Side-chain swaps in an antibody Fv against a TfoX/Sxy family protein

The starting design is an antibody Fv that finds no well-defined position on its target, a TfoX/Sxy family protein from Rhodobacterales. However plausible, the structures and binding effects described here are computed, not measured.

Target: MSLSDGDIAFAVDLFADLGALTTRKMFGGMCLYHDGTVFALQSSDGRLYLKTKDPIGLFDSQTDQFHNMPYYAVPEDLLDDPDAACAAARTALMALA

Starting design: VH: QVQLQQPGAELVKPGASVKLSCKASGYTFDENRMNWVKQRPGQGLEWIGNIHPRNGRTNYNEKFKRKATLTVDTSSSTAYMQLSSLTSDDSAVYYCVRDDLVNPGKVYWGQGTLVTVSA VL: DIVMTQAAPSVSVTPGESVSISCRSSKSLQLRKNYDRLYWFLQRPGQSPQLLIYRGSRRGSGVPDRFSGSGSGTAFTLRISRVEAEDVGVYYCLQYSKGRATFGAGTKLELK

Predicted complex (target, then binder):
Amino acid sequence: MSLSDGDIAFAVDLFADLGALTTRKMFGGMCLYHDGTVFALQSSDGRLYLKTKDPIGLFDSQTDQFHNMPYYAVPEDLLDDPDAACAAARTALMALA
Amino acid sequence: QVQLQQPGAELVKPGASVKLSCKASGYTFDENRMNWVKQRPGQGLEWIGNIHPRNGRTNYNEKFKRKATLTVDTSSSTAYMQLSSLTSDDSAVYYCVRDDLVNPGKVYWGQGTLVTVSA
Amino acid sequence: DIVMTQAAPSVSVTPGESVSISCRSSKSLQLRKNYDRLYWFLQRPGQSPQLLIYRGSRRGSGVPDRFSGSGSGTAFTLRISRVEAEDVGVYYCLQYSKGRATFGAGTKLELK
Repeated sequence: MSLSDGDIAFAVDLFADLGALTTRKMFGGMCLYHDGTVFALQSSDGRLYLKTKDPIGLFDSQTDQFHNMPYYAVPEDLLDDPDAACAAARTALMALA
Repeated sequence: QVQLQQPGAELVKPGASVKLSCKASGYTFDENRMNWVKQRPGQGLEWIGNIHPRNGRTNYNEKFKRKATLTVDTSSSTAYMQLSSLTSDDSAVYYCVRDDLVNPGKVYWGQGTLVTVSA
Repeated sequence: DIVMTQAAPSVSVTPGESVSISCRSSKSLQLRKNYDRLYWFLQRPGQSPQLLIYRGSRRGSGVPDRFSGSGSGTAFTLRISRVEAEDVGVYYCLQYSKGRATFGAGTKLELK
């Protein structure tokens, strides 16, 4: 499967309030960047992951890991709550710095 | 330490409007939503809605959509709820409640404002 | 809209014994194993509500382990062991999803 334009638009809209978003197709899907720092991955089936060393601290849950990479699935309740999704992304970005 | 300061009471006349305040301290005001909850005397809790100070986005319980208007003033770290066209059914305690978008186990309640609608 | 139902308006318990309070939702609140968008609050007489349980089963900060939440999907239970006089009050369940919340009607705990 490959990402549709609709999948990409959903991901960009979800994180829009972060600002300074760019994307690049990578890993069979797409990576999202904030101000040049990669923070999220969308896999080819459209599933979203955040980059984190501490998924339990970020999501209060060990969500599914994207292969063996430091990307963990965004809980489904965040996918229709952009404010919560952006708050999680900001937390993940601050921890990467 | 997180604190939500609300006035203790408001006495208002039927048909008027009132603007309730909730002054927040002890955290960065724009990081978390502010919720409002109604409790009539001797009755249960009703969620009215919330506002996210960072972007002004609101969610309303449909029951309150034409009754309540939520706003914020980020410069004073204060959330507001305006109640319009007051009737005796609006007589209640109104709480502000900060949720936590990152740590859902950290929920903080104000002490509540008693609104009394009386001629 | 999700409806939250607490069928018992009150429960009575002998001090030192255990009691359970039930809550049902009209739609599943489960996101994954051990993660439900469900909260429990206690409102003691004359006080603001206080968080007891979040995500169905996790205790809030400072909440004694006598309080435990269980259940998933559409049926949830708050269990209170070794009930004390301080536990008297009204217990509310709450769902919180998609930035929106709904309370149950509350269940009053009384001592026998």

Numbering runs sequentially along each chain. Fv residues are marked heavy-chain or light-chain. Each step is compared with the parent, the best design so far.

Step 1. Here heavy-chain H52F and light-chain Y35N are examined. Predicted binding is enhanced, and both swaps are kept. The Fv now takes a defined position, with the CDR-H2 phenylalanine against target D83 and the CDR-L1 asparagine hydrogen-bonded to target D77. Either the nonpolar ring or the compact amide could be what settles it.

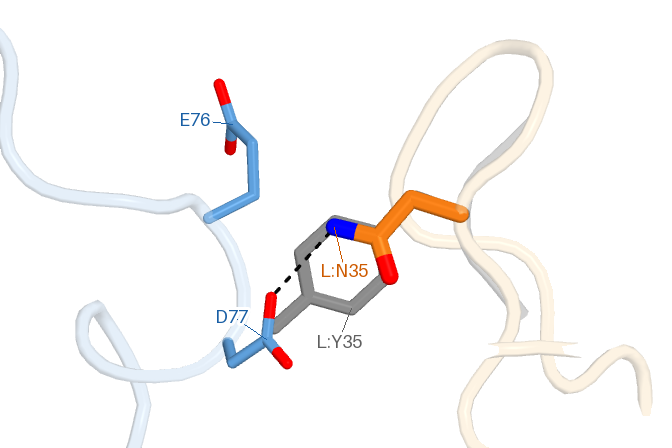
Light-chain Y35N near target E76 and D77, with the old binder laid onto the new pose (old side chain gray, new orange, target residues blue). Only one of the repeated predictions is pictured each time, with dashes for its possible hydrogen bonds; a bond that most other predictions lack is treated as absent in the text.

Step 2. Predicted annotation for light-chain R55K: about affinity-neutral, so the parent stays. The CDR-L2 arginine forms a salt bridge with target D77, whereas lysine only grazes F59, D60 and D77. Heavy-chain V102 and N103 also lose contacts with target F59 and D60, respectively. The charge is preserved, but the contacts do not explain why these losses cost so little.

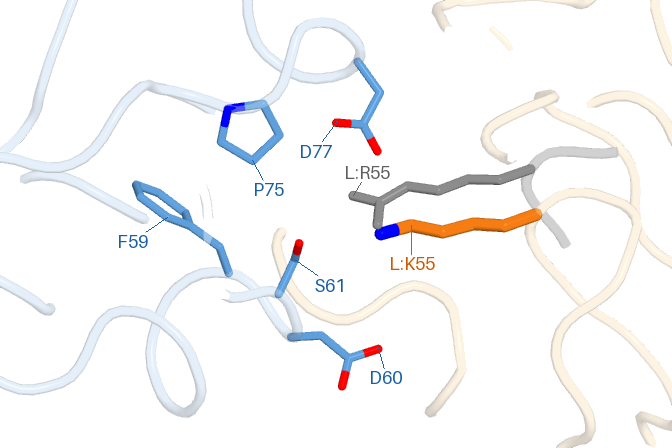
Light-chain R55K near target F59, D60 and D77.

Step 3. Variant heavy-chain F52H with L101P is annotated as strongly lowering predicted affinity and is dropped. The parent's phenylalanine rests on target D83 and its CDR-H3 leucine on D83 and A84; the variant cannot be placed reliably. Returning to the more polar histidine may undo the earlier gain, although neither swap is tested alone.

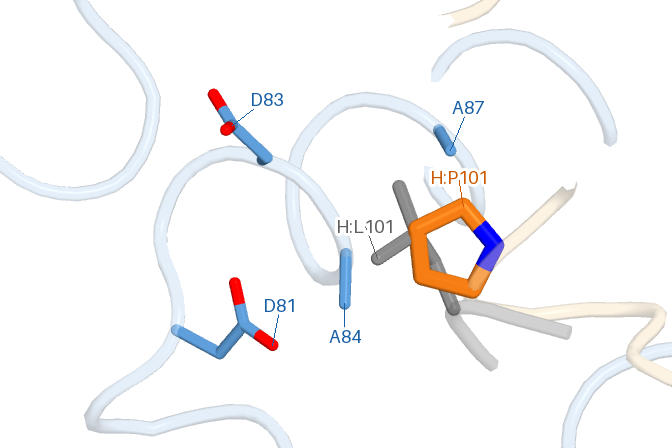
Heavy-chain L101P near target D81, D83, A84 and A87.

Step 4. Entry — heavy-chain F52Y and L101Y with light-chain K98Q: a large predicted regression from the parent, which stays. The original side chains lie against target D83, the D83–A84 pair and D80, respectively, and the variant has no settled position. The tyrosines may crowd the target helix, while glutamine removes a positive charge beside an aspartate.

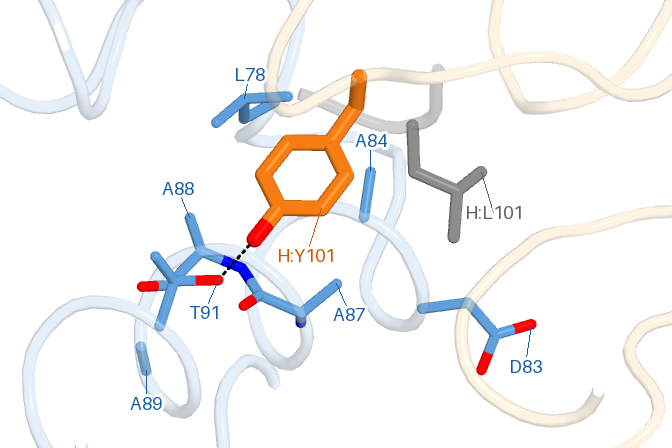
Heavy-chain L101Y near target L78, D83, A84 and A87.

Step 5. Here heavy-chain L101P and N103R are examined with light-chain D36Y. Predicted binding is greatly enhanced, giving a new parent. Proline keeps only the leucine's contact with target A84 and is evidently tolerated here. The CDR-H3 asparagine touched target F59 and D60 and bonded to the D60 backbone; the longer arginine spans L58 to D60 and bonds to the G57 backbone. Light-chain position 36 makes no stable target contact before or after, and light-chain N35 loses its bond to target D77. The arginine's reach plausibly contributes to the shared gain.

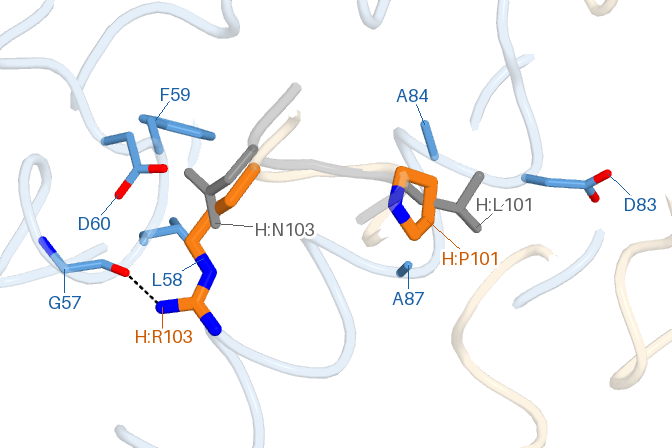
Heavy-chain N103R and L101P near target G57 to D60 and A84.

Step 6. Predicted annotation for heavy-chain R54Y, R57N and P101Y: strongly affinity-reducing, and none is kept. In the parent, heavy-chain R57 forms salt bridges with target D17 and D83, the proline meets target A84, and heavy-chain R54 lies against the like-charged target R90. The variant has no dependable placement, so lost bridges or added bulk may outweigh any relief of repulsion.

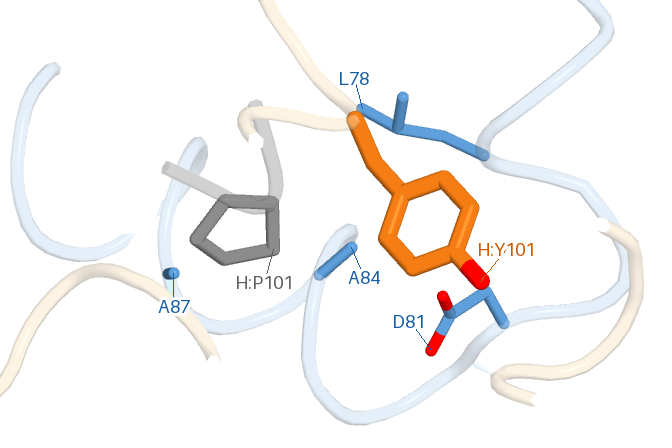
Heavy-chain P101Y near target L78, D81, A84 and A87.

Step 7. Variant light-chain Y96R is annotated as enhancing predicted affinity and becomes the parent. The CDR-L3 tyrosine only brushes target D81, and arginine has no lasting contact. Elsewhere, light-chain R32 and K98 gain backbone hydrogen bonds to target E76 and D80, and light-chain K33 gains a salt bridge with target D64. The benefit appears indirect, perhaps through loop positioning or added positive charge near an acidic surface.

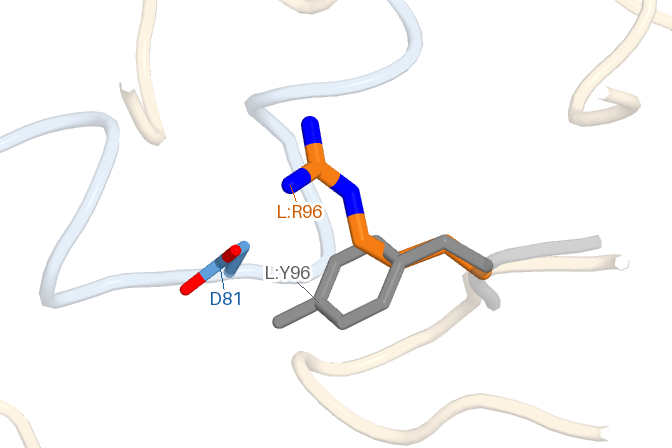
Light-chain Y96R near target D81.

Step 8. Entry — heavy-chain N55K with light-chain R32D: a predicted regression, leaving the parent in place. Lysine trades the asparagine's hydrogen bond to target D83 for contact with D17. The arginine lay against target R47 and E76, with a backbone bond to E76, whereas aspartate holds neither despite complementing R47 in charge. The new bonds of light-chain K33 and K98 also disappear. The surrounding acidic residues may repel a carboxylate.

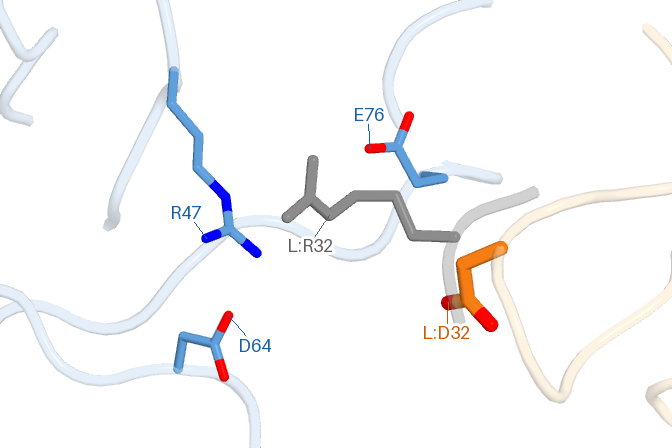
Light-chain R32D near target R47, D64 and E76.

Step 9. Here heavy-chain R33K and G105S are examined. Predicted binding is essentially unaffected, and the parent is retained. In CDR-H1, lysine keeps the arginine's salt bridge with target D81 but not that with D83. Serine adds backbone and side-chain hydrogen bonds to target D60 where glycine had none, and light-chain R37 gains a bond to the target E76 backbone. Gains and losses may cancel.

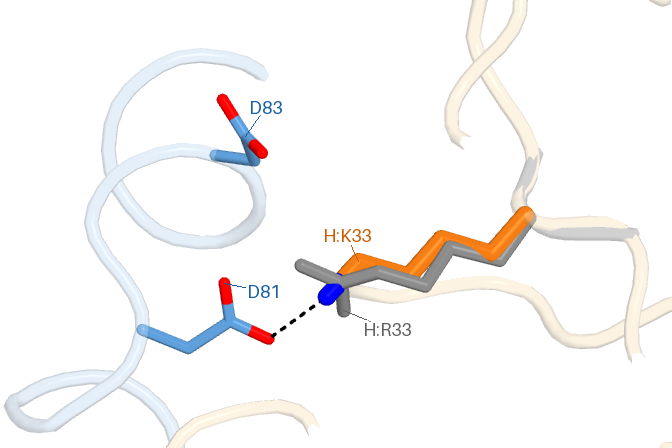
Heavy-chain R33K near target D81 and D83.

Step 10. Predicted annotation for heavy-chain R33F and P104Y with light-chain S97L: strongly affinity-reducing, so all are discarded. The Fv no longer docks in a defined way. Phenylalanine cannot replace the arginine's salt bridges with target D81 and D83. The proline and serine only skimmed target D77 and D80, but their larger replacements could also disturb the fit.

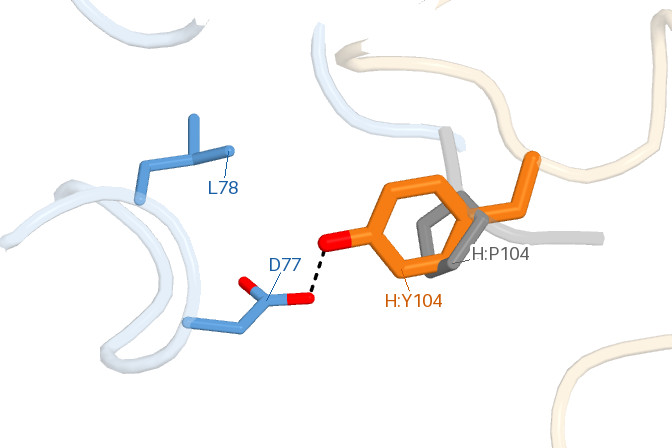
Heavy-chain P104Y near target D77 and L78.

Step 11. Variant heavy-chain G105S and V107F with light-chain G60H is annotated as enhancing predicted affinity and is carried forward. Serine again bonds to target D60 through backbone and side chain, while the other swapped positions remain without stable target contacts. Heavy-chain V102 and P104 and light-chain R37 gain packing against target A84, D60 and D77, respectively, though bonds to target G57 and D80 are lost. Serine may anchor CDR-H3, but its share is not isolated.

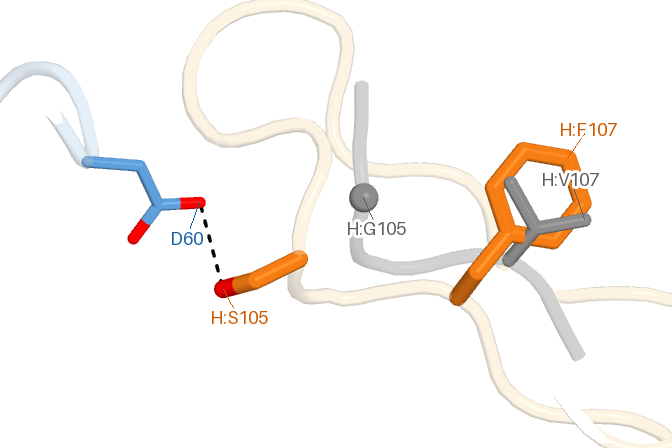
Heavy-chain G105S and V107F with target D60.

Step 12. Entry — heavy-chain R103N: a predicted regression, so arginine stays. It covers target L58, F59 and D60, whereas asparagine reaches only D60. The neighbouring heavy-chain V102, P104 and S105 all lose contacts, and new polar bonds elsewhere to target D83 and D60 do not compensate. This single swap suggests that the long side chain helps seat the whole loop.

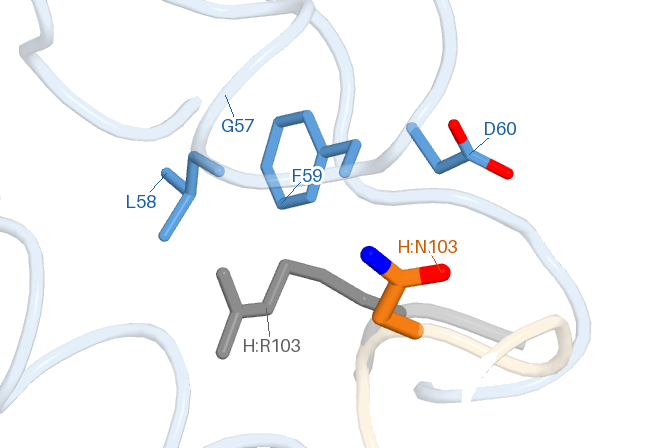
Heavy-chain R103N near target G57, L58, F59 and D60.

Step 13. Here heavy-chain R33M is examined with light-chain L31Q and K98Y. Predicted binding is greatly diminished, and the parent stands. Methionine gives up the salt bridge with target D81, and glutamine loses the leucine's packing against E76 and D77. Tyrosine still meets target D80, but without the lysine's charge. Heavy-chain R57 and light-chain R32 also shed contacts, so the damage may be spread over both chains.

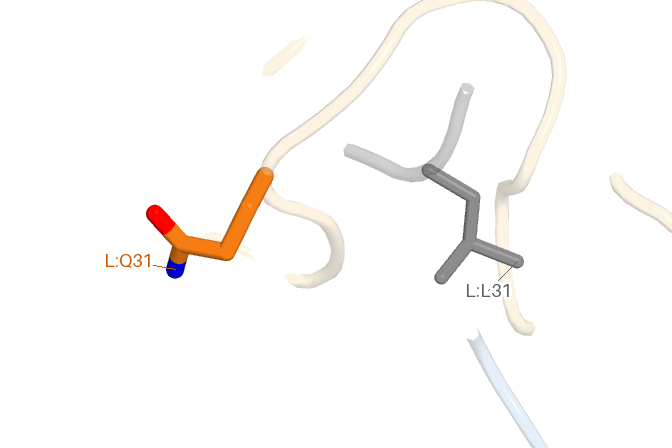
Light-chain L31Q, with the old binder laid onto the new pose and no target residue close enough to draw.

Step 14. Predicted annotation for heavy-chain S105G with light-chain L31I and G99N: strongly affinity-reducing, and the variant is dropped. Glycine forfeits the serine's bonds to target D60. Isoleucine preserves contact with target E76 and D77, and asparagine loses only a marginal approach to D81. Despite new bonds elsewhere, heavy-chain P104 and light-chain R32 lose contacts, suggesting that both CDR-H3 and CDR-L1 loosen.

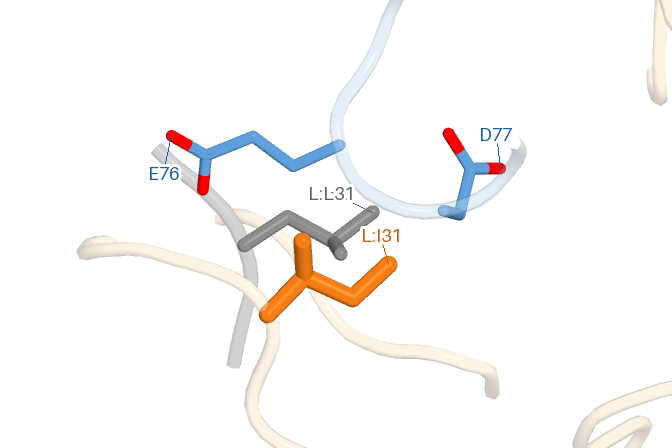
Light-chain L31I near target E76 and D77.

Step 15. Variant light-chain K33H is annotated as roughly preserving predicted affinity, and the parent keeps lysine. Its salt bridge with target D64 becomes a hydrogen bond from histidine. A polar partner appears sufficient for this loop aspartate, even without a full positive charge.

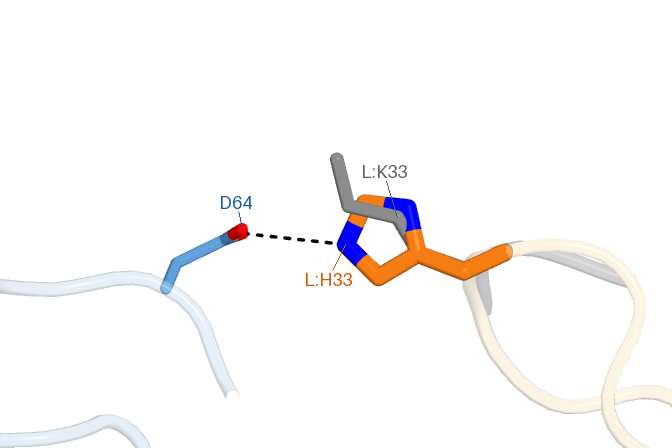
Light-chain K33H near target D64.

Step 16. Entry — heavy-chain S105I: a large predicted regression, so serine stays. Isoleucine lies against target D60 but makes neither of the serine's hydrogen bonds. Light-chain R32 and R55 lose contacts with target R47 and F59, and gains at target D83 and L78 do not make up the loss. A branched, nonpolar group probably shields the carboxylate from water without offering it a partner.

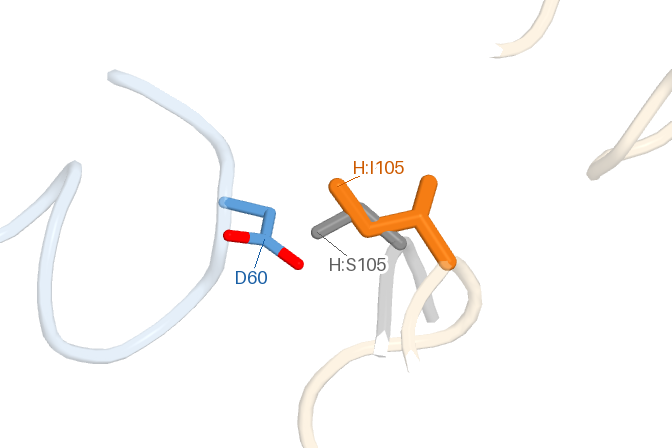
Heavy-chain S105I near target D60.

Step 17. Here light-chain R37G is examined. Predicted binding is diminished, and the swap is not kept. The CDR-L1 arginine lies along target D77 and forms a salt bridge with D80, while glycine does neither. Light-chain R32 also loses its backbone bond to target E76, although light-chain R55 gains contact with target P75. Lost charge pairing and a more flexible loop are likely causes.

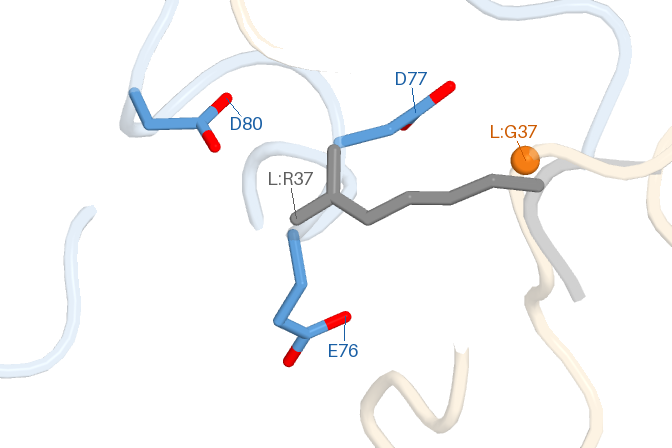
Light-chain R37G near target E76, D77 and D80.

The best design is that of step 11, with a confidently modelled interface and far better predicted binding than the start. It carries heavy-chain H52F, L101P, N103R, G105S and V107F, and light-chain Y35N, D36Y, G60H and Y96R.

Final design: VH: QVQLQQPGAELVKPGASVKLSCKASGYTFDENRMNWVKQRPGQGLEWIGNIFPRNGRTNYNEKFKRKATLTVDTSSSTAYMQLSSLTSDDSAVYYCVRDDPVRPSKFYWGQGTLVTVSA VL: DIVMTQAAPSVSVTPGESVSISCRSSKSLQLRKNNYRLYWFLQRPGQSPQLLIYRGSRRHSGVPDRFSGSGSGTAFTLRISRVEAEDVGVYYCLQRSKGRATFGAGTKLELK

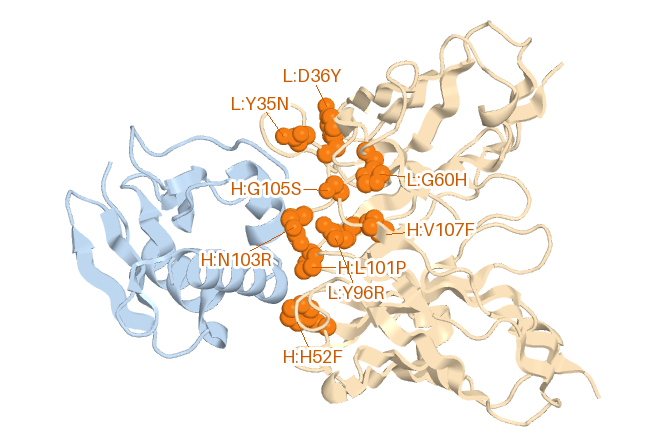
The final complex, with the target pale blue, the binder pale orange and side chains that differ from the start as orange spheres.

The predictions favor a binder that meets this largely acidic site with positive charges and hydrogen-bond donors. Heavy-chain R33 pairs with target D81, heavy-chain R57 with target D17 and D83, and light-chain R32, R37 and R55 with target E76, D80 and D77. Arginine at light-chain 96 is favored even without direct contact. Lysine is tolerated at heavy-chain 33 and light-chain 55, as is histidine at light-chain 33. The basic target R90 takes an acidic partner, heavy-chain E31.

In CDR-H3, single swaps favor a long arginine at heavy-chain 103, across target L58 to D60, and a small hydrogen-bonding serine at 105, beside D60. Compact, nonpolar heavy-chain P101 and V102 cover the patch formed by target F59, A84, A87 and A88. Heavy-chain F52 and N55 at target D83, and light-chain L31 at target E76 and D77, are supported only by combined swaps.

The predictions disfavor shortening heavy-chain R103 or light-chain R37 and placing a bulky nonpolar residue at heavy-chain 105. Less certainly, because other swaps accompany them, they also argue against tyrosine at heavy-chain 101, neutral residues at heavy-chain 33 or 57 or light-chain 98, and an acidic residue at light-chain 32.